The site on this antitoxin posed a problem of mixed chemistry. Its helices expose leucine, valine and alanine side chains right beside glutamates and other polar groups, so a binder has to cover a greasy surface while giving the nearby charges either partners or access to water. The binder was a 123-residue nanobody (VHH). All structures and binding effects described here came from computation, not from experiment.

Target sequence: MNDFRKRITTNPNILTGKPTVAGTRIPVELILKKLAQNTSIDEILSDFPRLTRKDVQAAILYAEKLVEEQVTVH

Starting nanobody: QLQLQESGPGLVKPSETLSLTCTVSGGSVSELLYLWSWIRQPPGKGLEWIGHILVGISVRYNPSLENRVTISVDTSKNQFSLKLSSVTAADTAVYYCARSNLLSLLNGGGGYRGQGTLVTVSS

Modelled complex:
Amino acid sequence: MNDFRKRITTNPNILTGKPTVAGTRIPVELILKKLAQNTSIDEILSDFPRLTRKDVQAAILYAEKLVEEQVTVH
Amino acid sequence: QLQLQESGPGLVKPSETLSLTCTVSGGSVSELLYLWSWIRQPPGKGLEWIGHILVGISVRYNPSLENRVTISVDTSKNQFSLKLSSVTAADTAVYYCARSNLLSLLNGGGGYRGQGTLVTVSS
Repeated sequence: MNDFRKRITTNPNILTGKPTVAGTRIPVELILKKLAQNTSIDEILSDFPRLTRKDVQAAILYAEKLVEEQVTVH
Repeated sequence: QLQLQESGPGLVKPSETLSLTCTVSGGSVSELLYLWSWIRQPPGKGLEWIGHILVGISVRYNPSLENRVTISVDTSKNQFSLKLSSVTAADTAVYYCARSNLLSLLNGGGGYRGQGTLVTVSS
């Protein structure tokens, strides 16, 4: 199972419980906004040297899980 | 502008494999943050999500179908495909391919869906 659980944390004491990359205070939301603005993964890693490519992928997986719960199928 | 076109046989015999291809133009199957999905609508019923691929990241399937379904991507042809094995009459439906932007979906937005193709499973 390709799982983001080890790389994404939700802690009430960190950014009021916003999802962040484990070991950092970098929110998943920030990563996704940069990707939506056509920032490349390599540029994100350059701007945030503590992130790995797998951390960025985990942020995408986290968002996919939220969407999966919202998709309407009959 | 984005266009999605389903193609494949309209008639499939029971126990065989249903195989469809979605050809993408006006966009790339390799773009980040896009879900490339297969959806179907059996006659007289609602839409049923089959599965999706988030290229390079994940493939996910409807649990009711996951033992029989494979979704794959051919980046060289800018296509993604559906294979559904061991079909029965219950798999007769209009099949659609679709693209959704992950962030747009989280904000209540929609996506793009192809015109659909009828696949009939019959002897």

Residues are numbered sequentially along each chain, not by an antibody scheme. In the starting model, CDR1 residues L32 and L33 lay against target I41, L35, A36 and I60. CDR2 surrounded target E64 with H52, L54, S58 and R60, while CDR3 leucines 102, 103, 105 and 106 covered a patch that included target L32, A63, L66 and V67. This was the first working design, and each step was compared with the working design of the moment.

## Step 1: L54R/R60K

L54R/R60K was predicted to be strongly deleterious and was dropped. Both CDR2 residues had rested against target E64, with R60 forming salt bridges to target E64 and E68. The variant could not be placed reliably on the target, so its contacts offered no explanation.

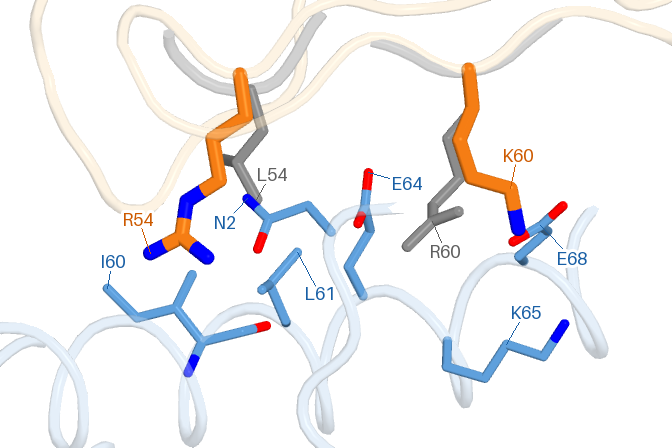
L54R/R60K laid onto the earlier pose near target E64 and E68, with old side chains gray, new ones orange and target residues blue. The close-ups each come from a single predicted structure, whose polar contacts are dashed; some don't hold up in repeat predictions, and the text doesn't count them.

## Step 2: L32I/R60K

The prediction for L32I/R60K was neutral, and the working design stayed. Binder I32 still touched target I41 and added target L35, while K60 lay against target E64 and E68 without the salt bridges. Since lysine was tolerated here, L54R was the likelier source of trouble in step 1.

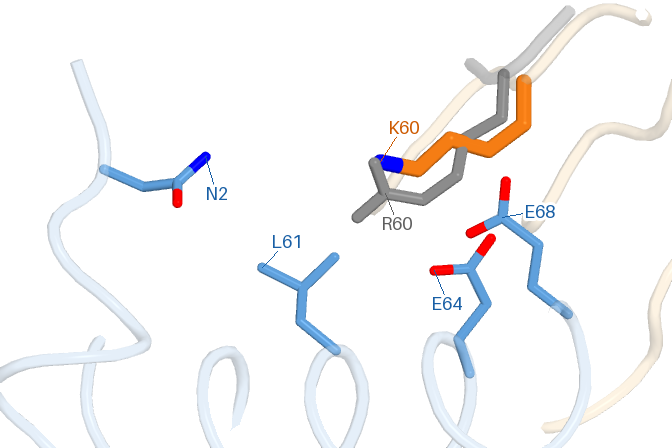
R60K beside target L61, E64 and E68.

## Step 3: L35V

L35V, in CDR1, was predicted to be strongly beneficial and entered the working design. The leucine had only grazed target E64 and V67, whereas valine packed against V67 and the pose shifted. Framework I39 and L47 now reached target V71 and T72. Binder L32 moved from target I41 to N38, and binder L33 and I57 let go of target I60 and Q57. The shorter side chain probably let the nanobody settle differently along the helix, an effect reaching well beyond one contact.

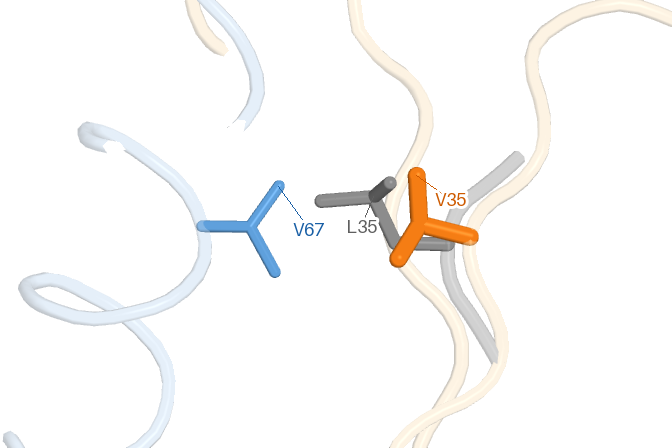
L35V at target V67, with the old binder laid onto the new pose.

## Step 4: L102I

L102I, in CDR3, was predicted to be neutral and was not kept. Isoleucine preserved the contact with target A63 and added target L32. This nonpolar spot appeared to accept either isomer.

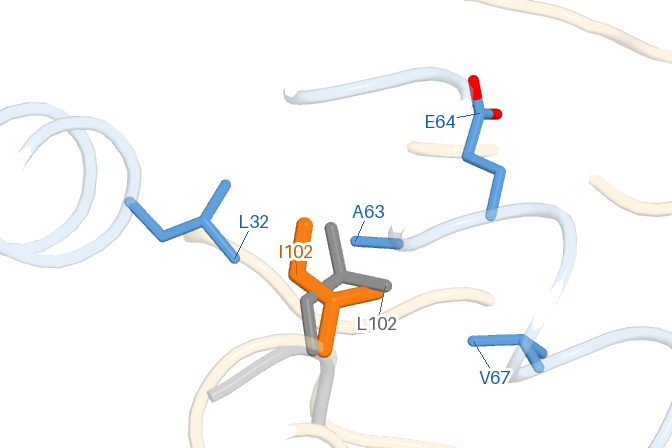
L102I among target L32, A63, E64 and V67.

## Step 5: S37F/G109Y

Together, S37F/G109Y were predicted to be deleterious and were set aside. In CDR1, F37 packed against target V67 and V71, which serine had only brushed, while Y109 in CDR3 found no lasting partner. Binder L47, S100 and L105 lost their respective contacts with target T72, V67 and Q70. One or both rings may have been too bulky for the neighbours to stay seated.

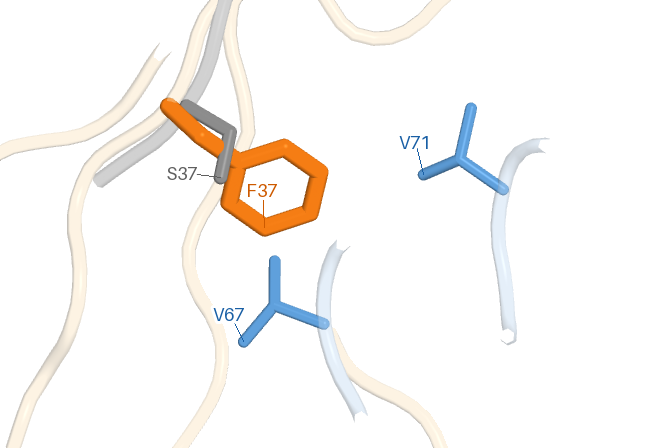
S37F next to target V67 and V71.

## Step 6: Y34I/G110P

Y34I/G110P was predicted to be beneficial, and both mutations were carried forward. The contacts did not explain the gain: CDR1 position 34 had no stable target contact before or after, and CDR3 position 110 stayed at the fringe of target Q70. Proline may have stiffened the loop, but neither mutation was tested alone.

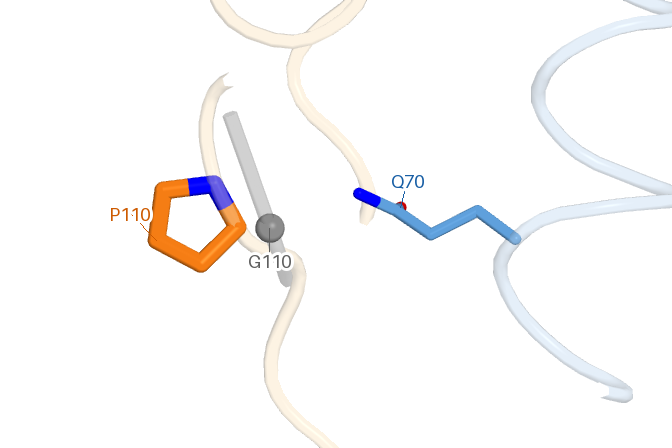
G110P near target Q70.

## Step 7: R60S/A98L

A strongly deleterious effect was predicted for R60S/A98L, which was discarded. R60 had lain against target L61 and formed a salt bridge with target E64, and serine did neither. Framework position 98 remained only marginally in touch with target V71. Contacts with target V67, Q70 and T72 also disappeared elsewhere. Losing the long basic side chain was a plausible cause, although the larger L98 could have contributed.

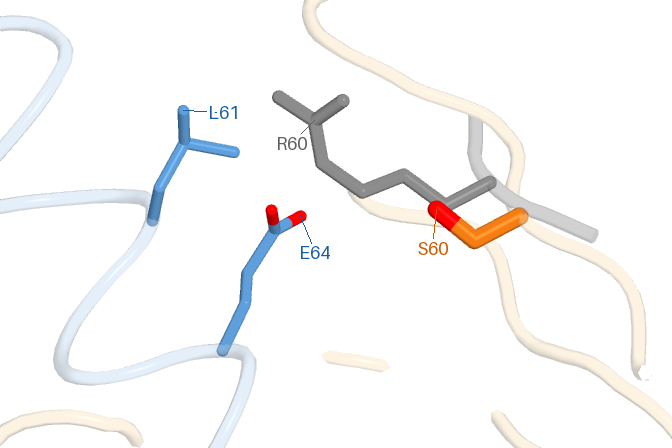
R60S beside target L61 and E64.

## Step 8: R60K/S100A

R60K/S100A was predicted to be deleterious and was not adopted. K60 kept the salt bridge to target E64 but left target L61. In CDR3, A100 gave up serine's packing against target V67 and its hydrogen bond to target Q70. Binder W49 gained target V71, while L47 and G109 lost their contacts. Given step 2, S100A was the more likely cause, though the pose had changed since then.

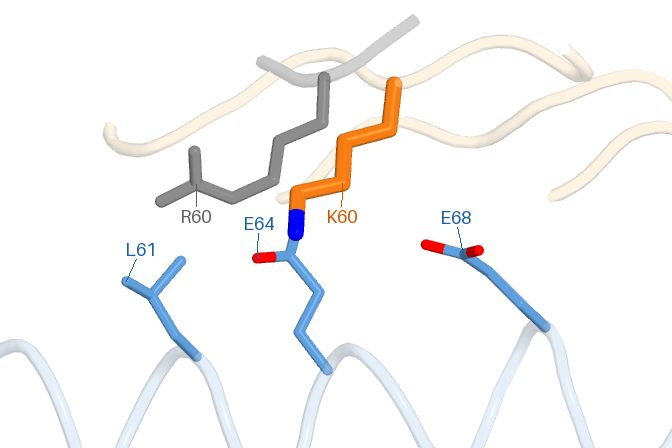
R60K with target L61, E64 and E68.

## Step 9: S37R/L102D

For S37R/L102D the prediction was strongly deleterious, and the working design stood. No dependable pose emerged. Binder S37 had been near target V67 and V71, and L102 had rested on target A63. Both mutations brought charge to nonpolar surface, where the cost of shedding water probably went unpaid.

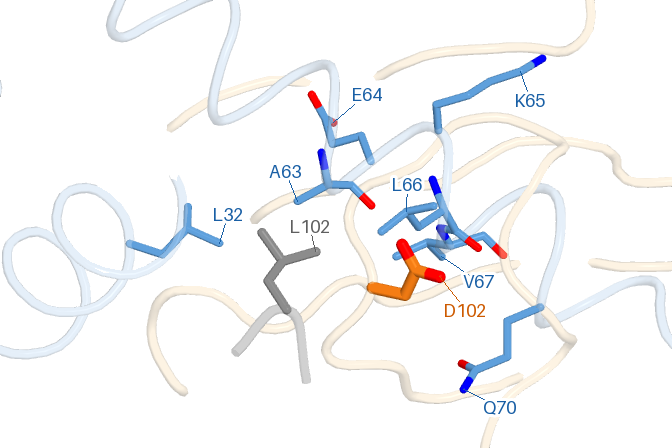
L102D laid onto the earlier pose near target L32, A63, E64 and V67.

## Step 10: S58D/L102T

S58D/L102T was predicted to be strongly deleterious and was dropped. The model gave no reliable complex. S58 had hydrogen-bonded to target E64, so aspartate there may have been repelled. Threonine at 102 would also offer target A63 less hydrophobic surface, and the two effects could not be separated.

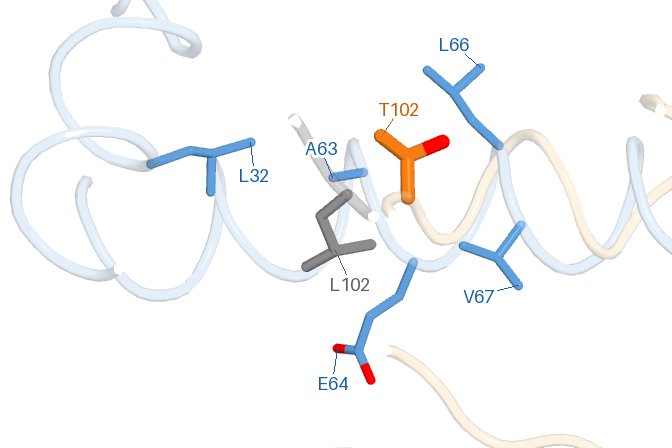
L102T overlaid on the earlier pose beside target L32, A63 and V67.

## Step 11: S37L/H52K

The pair S37L/H52K was predicted to be strongly deleterious and was rejected. Locally it looked attractive: L37 packed against target V67, and K52 replaced histidine's hydrogen bond to target E64 with one to its backbone, plus salt bridges to target E64 and E68. Binder R60, however, stopped packing against E64. That hardly explained so large a penalty, though crowding at 37 or competition between K52 and R60 was possible.

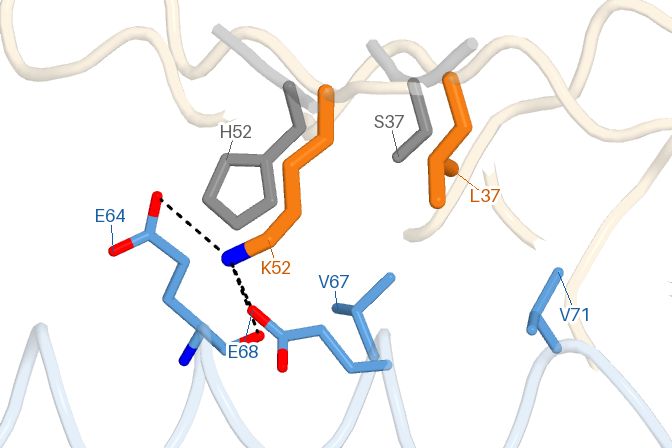
S37L/H52K facing target E64, V67, E68 and V71.

## Step 12: N107R

N107R, in CDR3, was predicted to be neutral, so asparagine stayed. A hydrogen bond to target E29 became a salt bridge, but the arginine also came close to target K33. Attraction and repulsion may have roughly cancelled, or the bridge may simply have been worth little.

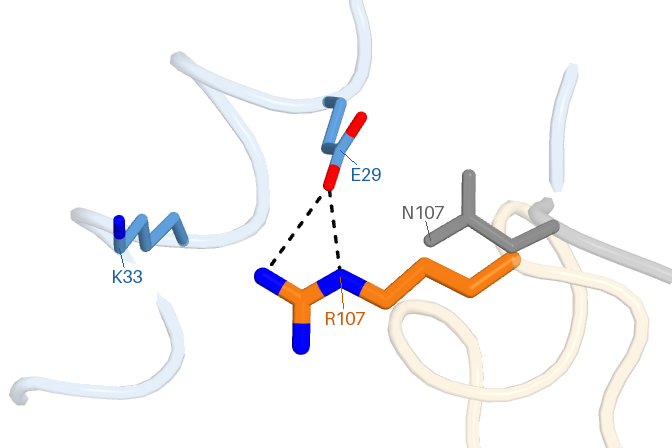
N107R near target E29 and K33.

## Step 13: L105D/L106K

L105D/L106K came out as strongly deleterious in the prediction and was discarded. Binder L105 had covered target L66, V67 and Q70, and L106 had nestled among target V28, E29, L32 and Y62. With both charged, no convincing pose was found, probably because CDR3 had lost much of its hydrophobic face.

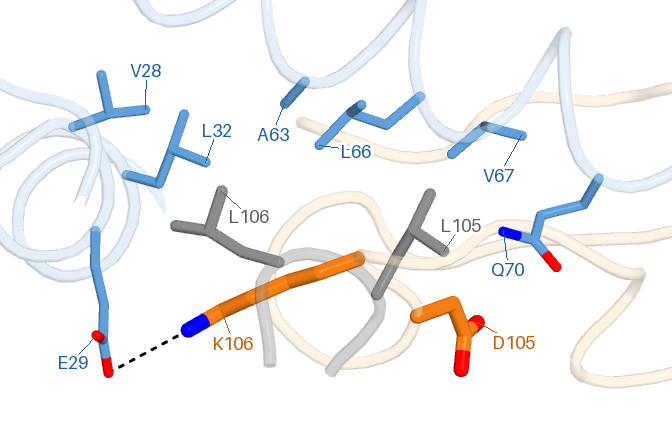
L105D/L106K with target V28, E29, L32, L66, V67 and Q70.

## Step 14: L54M/L103N

A deleterious effect was predicted for L54M/L103N, and neither mutation was kept. M54 lay against target E64 as leucine had. N103 left target L32 and K33 and touched target E29 instead. The loss of nonpolar packing at 103 seemed the likelier cause, without clearing the methionine.

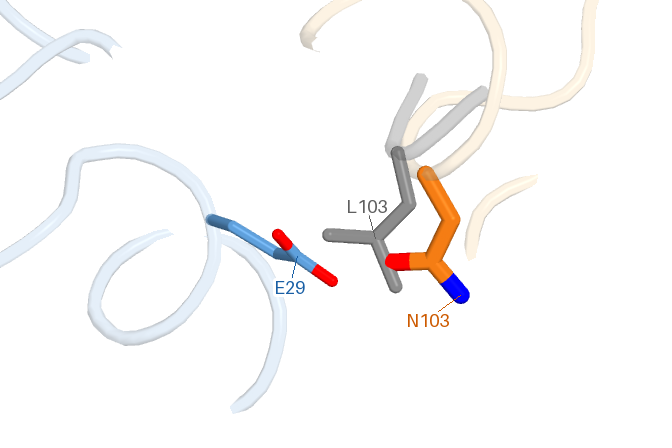
L103N beside target E29, with the old binder laid onto the new pose.

## Step 15: L102D/G109R

L102D/G109R was predicted to be strongly deleterious and went no further. L102 had packed against target A63, and the G109 backbone had hydrogen-bonded to target Q70. As in step 9, a variant carrying D102 had no trustworthy pose. This suggested that a carboxylate was unwelcome so near target A63 and E64, although an arginine mutation accompanied it both times.

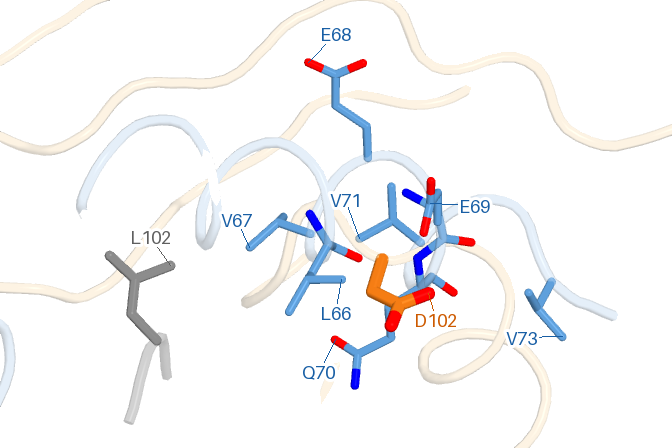
L102D laid onto the earlier pose, with target L66, V67, Q70 and V71.

## Step 16: L105H/N107L

The prediction for L105H/N107L was strongly deleterious, leaving the working design unchanged. The variant could not be placed with confidence. Histidine would set a polar ring against target L66 and V67, and leucine could not keep N107's hydrogen bond to target E29. Either change may have unsettled CDR3.

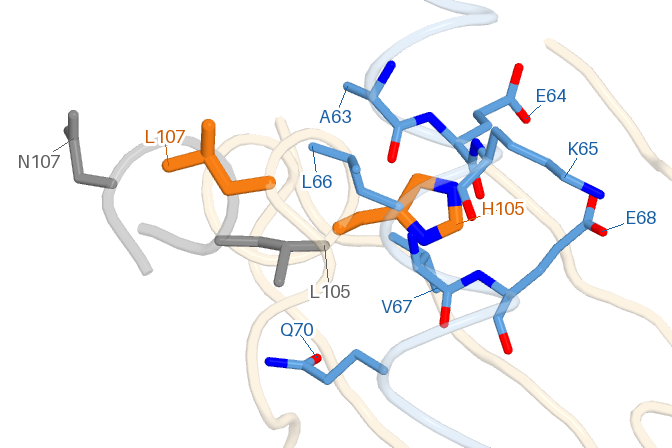
L105H/N107L superposed on the earlier pose near target L66, V67 and Q70.

## Step 17: L105A/G111D

L105A/G111D was predicted to be beneficial and joined the working design. A105 gave up leucine's packing but made a backbone hydrogen bond to target Q70. D111, where glycine had only skimmed Q70, packed against target V71 and hydrogen-bonded to target H74. Binder L102 gained target L32 and E64, and L103 gained target E29, while the hydrogen bonds from S100, N107 and G109 were lost. CDR3 appeared to have reseated, with neither mutation separately creditable. Leucine at 105 was thus dispensable here, so any earlier harm from aspartate or histidine probably lay in what they introduced.

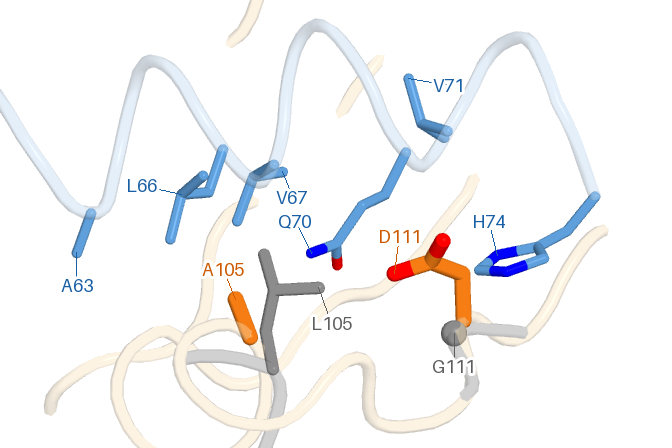
L105A/G111D alongside target L66, V67, Q70, V71 and H74.

## Step 18: V35L/R60K

V35L/R60K was predicted to be strongly deleterious and was rejected. Binder V35 had packed against target V67, and R60 against target L61 and E64, but the variant had no reliable pose. Restoring leucine reversed the single mutation of step 3, which made it the probable cause.

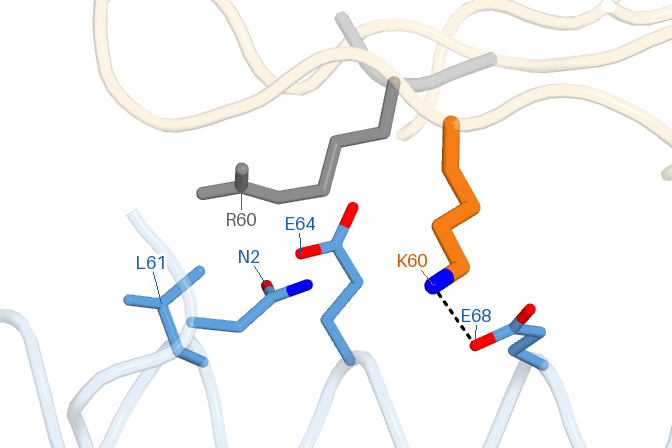
R60K near target L61, E64 and E68.

## Step 19: R60K/N107R

R60K/N107R was predicted to be neutral and was not carried forward. K60 still touched target E64 but lost the salt bridge and the contact with target L61. R107 formed a salt bridge with target E29, and binder L102 slipped off target L32. As in steps 2 and 12, changing these salt bridges seemed to matter little.

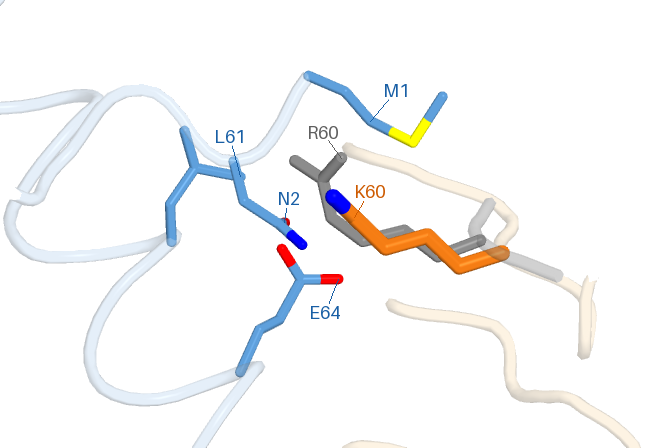
R60K with target M1, N2, L61 and E64.

## What the target wanted

The best design was that of step 17, carrying Y34I/L35V/L105A/G110P/G111D. It was predicted to be far better than the start, with a confidently modelled interface.

Final nanobody: QLQLQESGPGLVKPSETLSLTCTVSGGSVSELLIVWSWIRQPPGKGLEWIGHILVGISVRYNPSLENRVTISVDTSKNQFSLKLSSVTAADTAVYYCARSNLLSALNGGPDYRGQGTLVTVSS

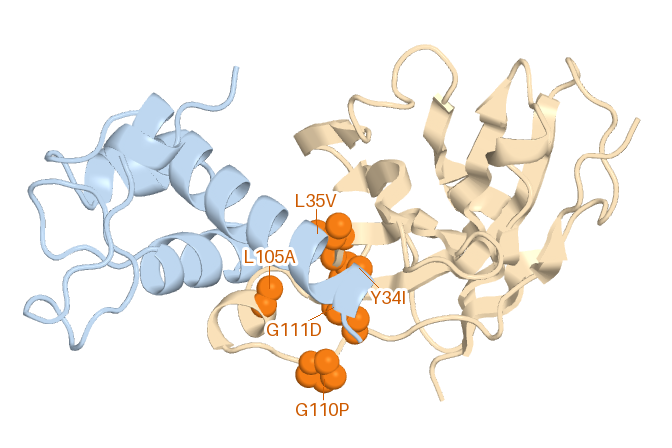
The final complex, with the target pale blue, the binder pale orange and side chains that differ from the start as orange spheres.

The predictions favored a compact hydrophobic side chain against target V67, and valine at binder position 35 was the only gain traced to a single mutation. Around it, binder L33, L102, L103 and L106 covered the patch running from target V28 to A36 and across to Y62 and A63, with isoleucine also acceptable at 102. Framework I39, L47 and W49 extended the interface to target V71, T72 and E68.

At target E64, the favored designs kept hydrogen bonds from binder H52 and S58, packing from L54, and a long basic residue at 60, where lysine could sometimes replace arginine. They also kept small serines at 37 and 100. I34 with P110, and A105 with D111, were favored as pairs, the latter reaching target Q70, V71 and H74.

The predictions disfavored variants that put charged or polar groups in place of the CDR3 leucines, enlarged binder position 37 or 109, or added charge at 52, 54 or 58, although all of that evidence came from paired mutations. Extra salt bridges brought no predicted gain, and close nonpolar fit appeared to matter more.